The target is 8-oxo-dGTP diphosphatase from Chloroflexota.

Target sequence: MKYIVNVEGAIVRGDQYLMIIRGQGEAHAGGALSFVGGKVETIENATDVLEETLRREIMEEVGIHVSEMSYVQSSHFIAGDDRVVDIVFLCRCEAGEPRIADLQEVESILWLTAAEVQEHSLCPSWTLAAMQRVEAPRHRLKW

Starting binder sequence: MSSSRNRTIAVIFEVDENGEREELEIIGLGPDVDLEDFEVLNVLFIPADDPDKELMVVIMRRKRAQ

Structure prediction before any mutation:
Amino acid sequence: MKYIVNVEGAIVRGDQYLMIIRGQGEAHAGGALSFVGGKVETIENATDVLEETLRREIMEEVGIHVSEMSYVQSSHFIAGDDRVVDIVFLCRCEAGEPRIADLQEVESILWLTAAEVQEHSLCPSWTLAAMQRVEAPRHRLKW
Amino acid sequence: MSSSRNRTIAVIFEVDENGEREELEIIGLGPDVDLEDFEVLNVLFIPADDPDKELMVVIMRRKRAQ
Repeated sequence: MKYIVNVEGAIVRGDQYLMIIRGQGEAHAGGALSFVGGKVETIENATDVLEETLRREIMEEVGIHVSEMSYVQSSHFIAGDDRVVDIVFLCRCEAGEPRIADLQEVESILWLTAAEVQEHSLCPSWTLAAMQRVEAPRHRLKW
Repeated sequence: MSSSRNRTIAVIFEVDENGEREELEIIGLGPDVDLEDFEVLNVLFIPADDPDKELMVVIMRRKRAQ
């Protein structure tokens, strides 16, 4: 079994985070409430691959630009049969309104406050844990 | 425009039962950048496939110029 390196964006607009419901056919956590993100492909052997992967996934999945990415936390969890190293960045939402740009990966898009995420019936434990960790850094940023 | 960027990397070691480390991969480091330019943000220990070993994942950020 391989470890997966995953990057996620806590994309902020005011006091709300951009969340998605993952596509039902996704290999991991289909149908779960999630930050936007994706796994890092090792064949993308390049400088800044963590940030560049996240920026690309955000554009490909929800069609928006983010300008600033600030490391928040990392953790690991089991998703199905995979061990996942998850790396979360706070991301400043710039221009554009989000849209479902990848119908296989994204079922729906929601703007939710931290409380709404933590109370959401589809929020898995790792998303809840990540949300609890991003709030203090968000308040410290003057975005 | 910003003249600097935060660059984040992950360094993955395999650690045996005696604490000996073997570097497996570095994710995000460019060919012209040294690890000495990075500072540790977080360290994770993850079960390896070999039950006698662990993976140590070190998350690092590029140091800011003073």

All structures and outcomes here are computed predictions, not measurements.

## Candidate 1

Problem: Binder Ile46 rests against target His76 and Arg83. Does p.Ile46Met strengthen predicted binding?

Solution: No, it stays about the same, so the starting design remains the running best. Methionine keeps both contacts and reaches target Val85, while binder Phe45 gains a backbone hydrogen bond to target His76. Either hydrophobic side chain seems to serve.

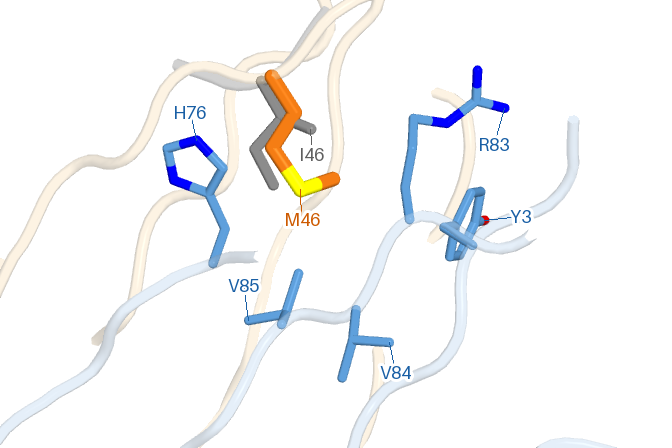
p.Ile46Met (old side chain gray, new orange) near target His76, Arg83 and Val85 (blue). Here and below, any dashes link polar atoms that lie close in one sampled model; only those that persist from model to model count as bonds in the text.

## Candidate 2

Problem: Binder Asn42 hydrogen-bonds to target Tyr71 and Ser74. Does p.Asn42Asp raise, lower or preserve predicted binding?

Solution: It raises it, and this candidate becomes the running best. Aspartate loses the Ser74 bond but keeps the one to Tyr71 and now lies against that residue. A carboxylate may accept the tyrosine's hydrogen bond better than an amide does.

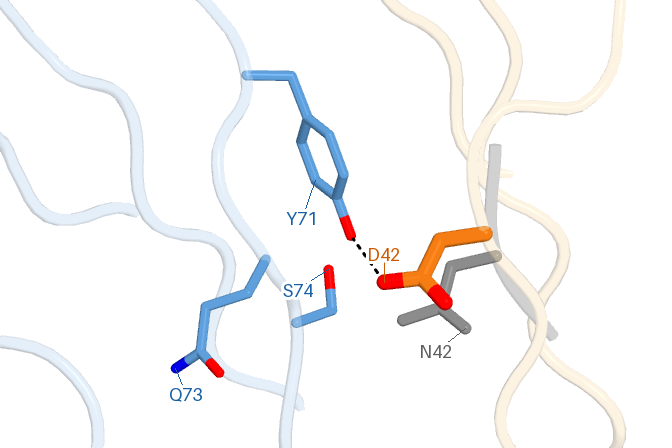
p.Asn42Asp with target Tyr71, Gln73 and Ser74.

## Candidate 3

Problem: Binder Ile46 still lies against target His76 and Arg83. Would p.Ile46Lys be preferred over the running best?

Solution: No, the running best is predicted to bind far better. The mutant cannot be placed reliably on the target. Since the similarly long methionine is tolerated, the likely trouble is a positive charge beside Arg83.

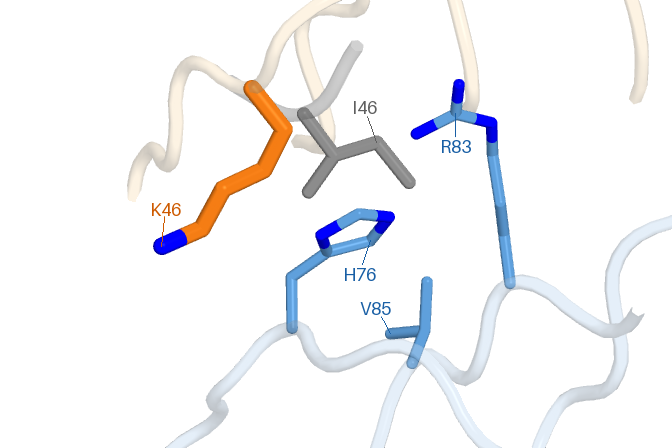
p.Ile46Lys with target His76, Arg83 and Val85.

## Candidate 4

Problem: Binder Thr8 nestles against target Leu50 and Phe89 and hydrogen-bonds to target Glu51 through both backbone and side chain. Can p.Thr8Glu out-bind the running best in the model?

Solution: No, it falls far short. Glutamate touches target Tyr71 and Phe89 but loses the Glu51 bonds and brings a like charge close to that residue. Repulsion probably unsettles the area, since binder Ile27 also leaves target Leu50 and binder Gly28 loses its backbone bond to target Asp48.

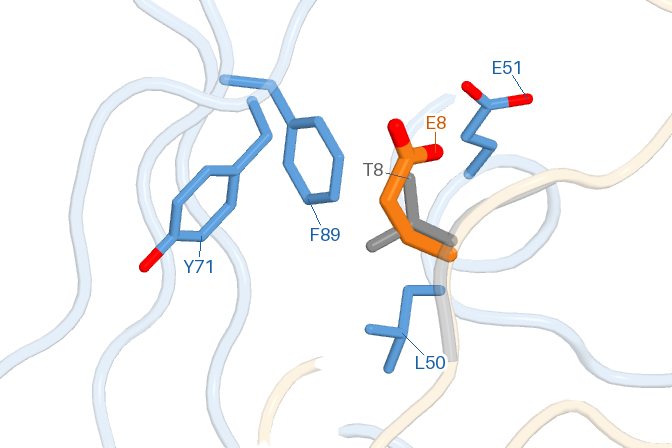
p.Thr8Glu with target Leu50, Glu51, Tyr71 and Phe89.

## Candidate 5

Problem: In the binder's loops, Val33 has no steady partner and Ala48 only grazes target Arg83. Does p.Val33Glu + p.Ala48Leu strengthen predicted binding?

Solution: Yes, it does, and both mutations join Asp42 in the running best. Leu48 settles against target Met1, while Glu33 brushes target Thr47. Binder Leu24 and Glu25 now meet target Tyr3, and binder Asn6 hydrogen-bonds to the backbone of target Met69. The broader interface may explain the gain, but neither mutation can be credited alone.

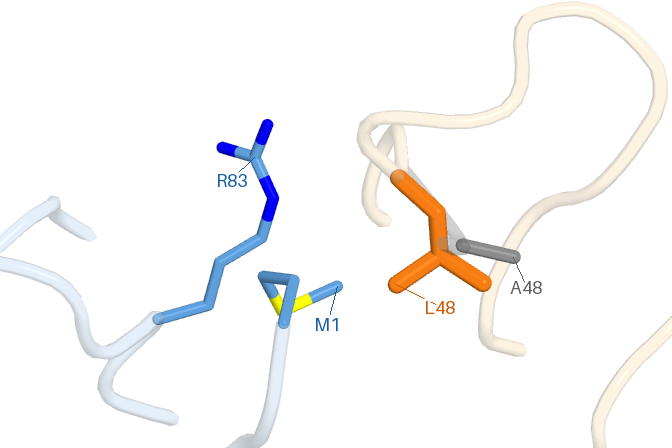
p.Ala48Leu with target Met1 and Arg83.

## Candidate 6

Problem: Binder Ile9 grazes target Leu50, and binder Gly30 skims target Asn45, Ala46 and Thr47. Does p.Ile9Phe + p.Gly30Gln raise, lower or preserve predicted binding?

Solution: It lowers it. Phe9 still only grazes Leu50, and Gln30 just reaches target Val49. Binder Arg7 loses its salt bridge to target Asp48, and the new contacts of binder Asn6 and Leu24 disappear. Either larger side chain might shift the binder without adding grip.

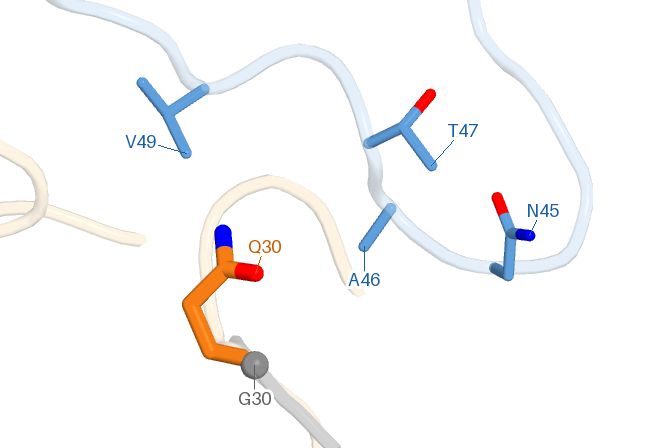
p.Gly30Gln with target Asn45, Ala46, Thr47 and Val49.

## Candidate 7

Problem: Binder Ile59 sits against target Tyr71 and Ile87. Would p.Ile59Tyr be preferred over the running best?

Solution: No, the running best is predicted to bind better. Tyrosine keeps both contacts and adds a hydrogen bond to target Ser74, but binder Val57 leaves target Val85 and binder Asn6 loses its bond to target Met69. The ring may be too bulky for this seat.

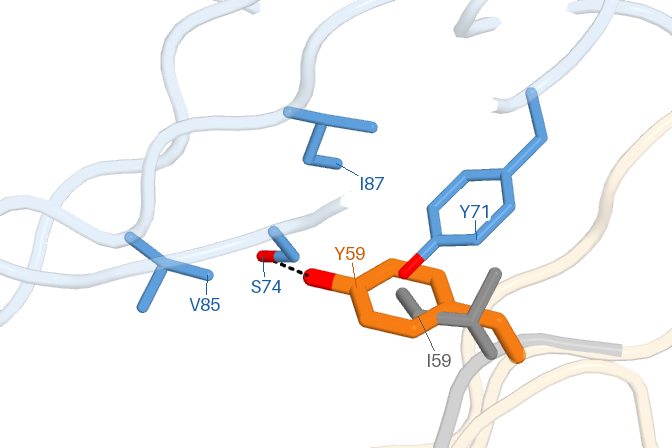
p.Ile59Tyr with target Tyr71, Ser74, Val85 and Ile87.

## Candidate 8

Problem: Binder Leu24 leans on target Tyr3. Can p.Leu24Val out-bind the running best in the model?

Solution: No, it ties, and leucine stays. Valine still reaches Tyr3, although binder Glu25 no longer does. The exact size of this side chain appears to matter little.

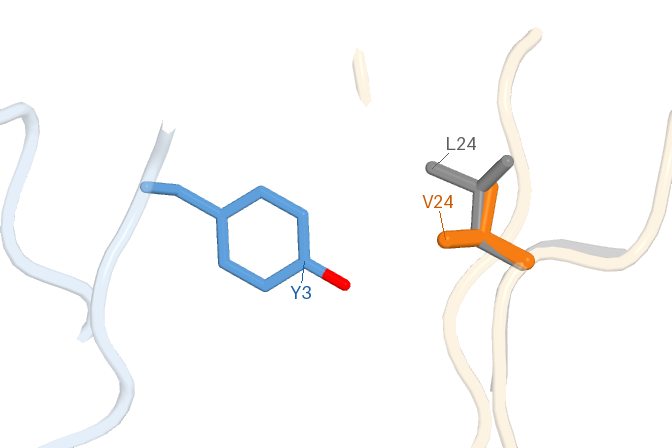
p.Leu24Val with target Tyr3.

## Candidate 9

Problem: Binder Gly28 now lightly touches the target stretch from Ala46 to Val49. Does p.Gly28Val strengthen predicted binding?

Solution: No, it gets much weaker. Valine presses on target Ala46, Asp48 and Val49, while binder Ile27 loses target Val49 and Leu50. Glycine's lack of a side chain probably lets this loop approach closely enough to seat its neighbour.

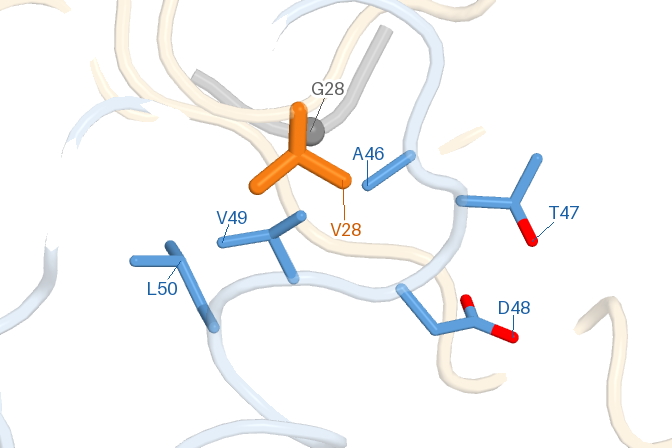
p.Gly28Val with target Ala46, Asp48, Val49 and Leu50.

## Candidate 10

Problem: Binder Leu24 contacts target Tyr3, and binder Ile27 lies among target Val5, Val49 and Leu50. Does p.Leu24Met + p.Ile27Gln raise, lower or preserve predicted binding?

Solution: It lowers it. Met24 finds no steady partner, and Gln27 makes only glancing contacts, including Val49 and Leu50. A polar amide on a hydrophobic patch is the likelier cause, though the pair is not separated.

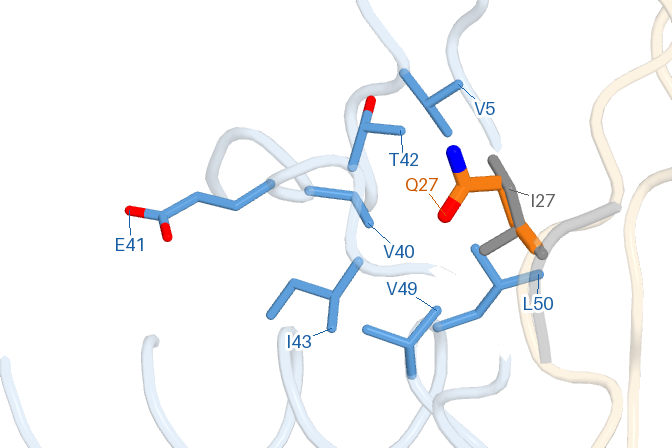
p.Ile27Gln with target Val5, Val40, Val49 and Leu50.

## Candidate 11

Problem: Binder Arg7 touches target Thr47 and forms a salt bridge with target Asp48, while binder Leu24 meets target Tyr3. Would p.Arg7Gln + p.Leu24Pro be preferred over the running best?

Solution: No, neither is predicted to bind better, so the running best stands. Gln7 hydrogen-bonds to Thr47 and rests on Asp48, and Pro24 has no lasting contact. Binder Arg5 and Glu33 also gain hydrogen bonds to Thr47, which may offset the lost salt bridge.

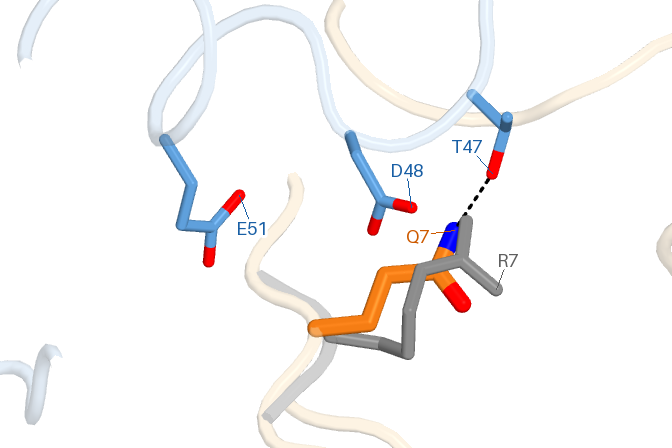
p.Arg7Gln with target Thr47, Asp48 and Glu51.

## Candidate 12

Problem: Binder Leu48 rests on target Met1. Can p.Leu48Gln out-bind the running best in the model?

Solution: No, it ties. Glutamine keeps the Met1 contact, suggesting that this spot does not require a hydrophobic side chain.

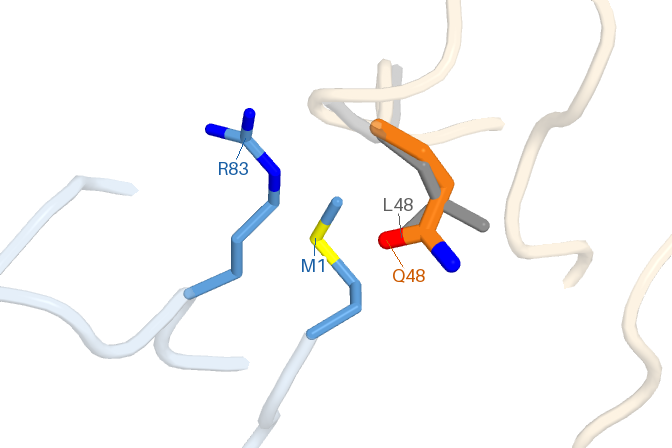
p.Leu48Gln with target Met1 and Arg83.

## Candidate 13

Problem: Binder Pro31 touches target Asn45, and binder Leu48 touches target Met1. Does p.Pro31Met + p.Leu48Tyr strengthen predicted binding?

Solution: No, it stays about the same. Each replacement keeps its predecessor's partner, so the extra bulk seems to find nothing more to hold.

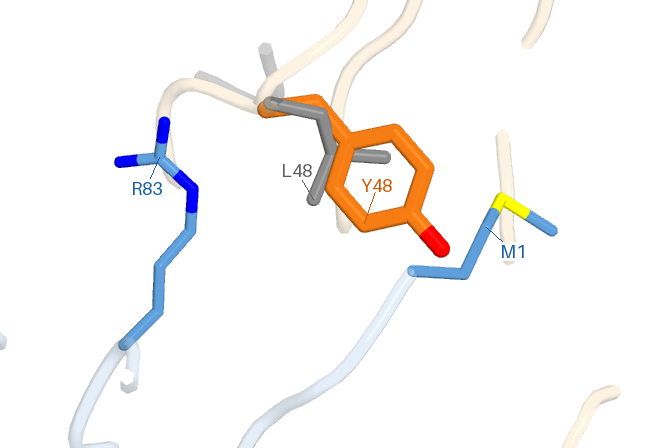
p.Leu48Tyr with target Met1 and Arg83.

## Candidate 14

Problem: Binder Leu44 covers target Ser74 and Ser75, and binder Leu48 meets target Met1. Does p.Leu44Ile + p.Leu48Ile raise, lower or preserve predicted binding?

Solution: It preserves it, and both leucines stay. The isoleucines keep those contacts, and Ile48 also reaches target Arg83. Changing the branching at equal size apparently matters little here.

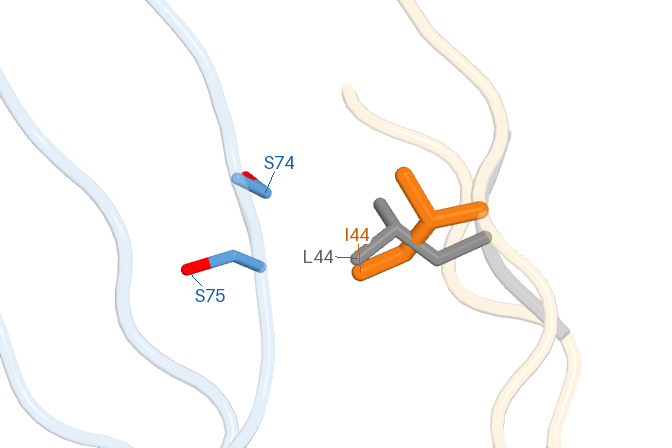
p.Leu44Ile with target Ser74 and Ser75.

## Candidate 15

Problem: Binder Leu48 still contacts target Met1. Would p.Leu48Ile alone be preferred over the running best?

Solution: No, the two are predicted to bind about equally. Isoleucine keeps the Met1 contact, and the tie suggests that the previous pair hides no opposing effects.

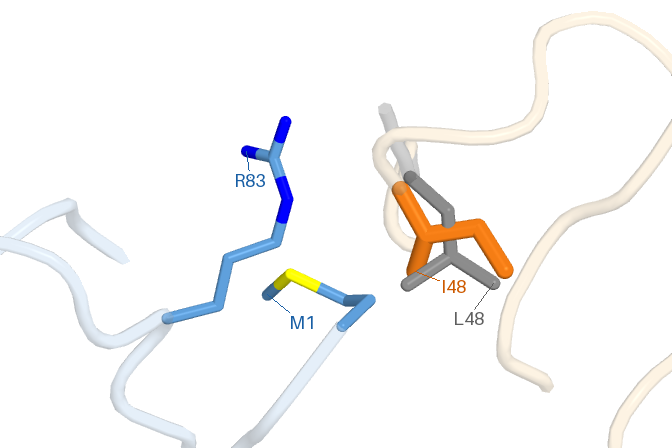
p.Leu48Ile with target Met1 and Arg83.

## Candidate 16

Problem: Binder Ser3 has no steady partner, while binder Asp42 touches and hydrogen-bonds to target Tyr71. Can p.Ser3Lys + p.Asp42Met out-bind the running best in the model?

Solution: No, it falls far short, and no dependable bound arrangement emerges. Losing aspartate's hydrogen bond is the likelier cause, although Lys3 cannot be ruled out.

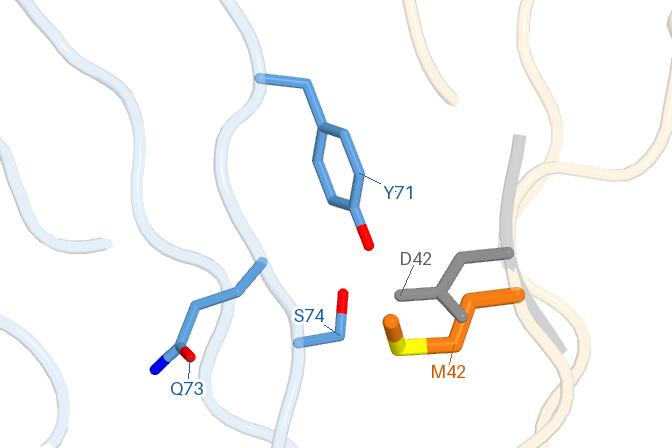
p.Asp42Met with target Tyr71, Gln73 and Ser74.

## The overall best

Candidate 5, carrying p.Val33Glu + p.Asn42Asp + p.Ala48Leu, is the best design. Its interface is modelled confidently, and it is predicted to bind far better than the start.

Final binder sequence: MSSSRNRTIAVIFEVDENGEREELEIIGLGPDEDLEDFEVLDVLFIPLDDPDKELMVVIMRRKRAQ

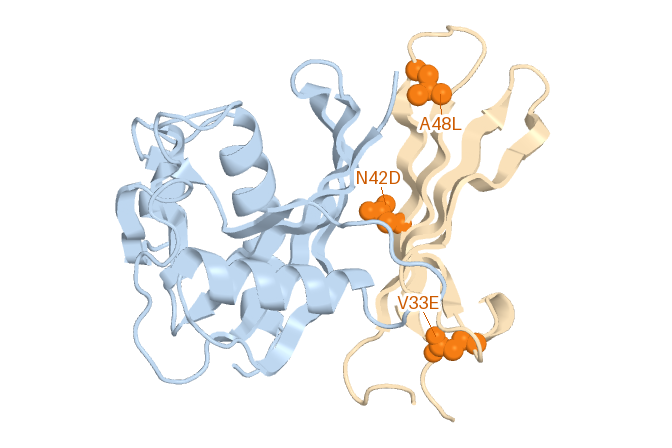
The final complex, with the target pale blue, the binder pale orange and the side chains of p.Val33Glu + p.Asn42Asp + p.Ala48Leu as orange spheres.

## What this target wants

The predictions favor compact hydrophobic side chains on the binder's strands: Ile27 against target Val5, Val49 and Leu50, Ile59 against target Tyr71 and Ile87, leucine or isoleucine at 44 over target Ser74 and Ser75, and isoleucine or methionine at 46 beside target His76.

They also favor well-matched polar residues, with binder Thr8 bonded to target Glu51 and binder Asp42 to target Tyr71, and glycine at binder position 28. The gain from Glu33 and Leu48 comes as a pair, though position 48 accepts varied side chains against target Met1. Binder position 24 also looks forgiving.

The predictions disfavor like charges beside target Glu51 or Arg83, added bulk at binder positions 28 and 59, and probably a polar residue at 27 or a nonpolar one at 42. A new contact seems to be a poor bargain when it unseats its neighbours.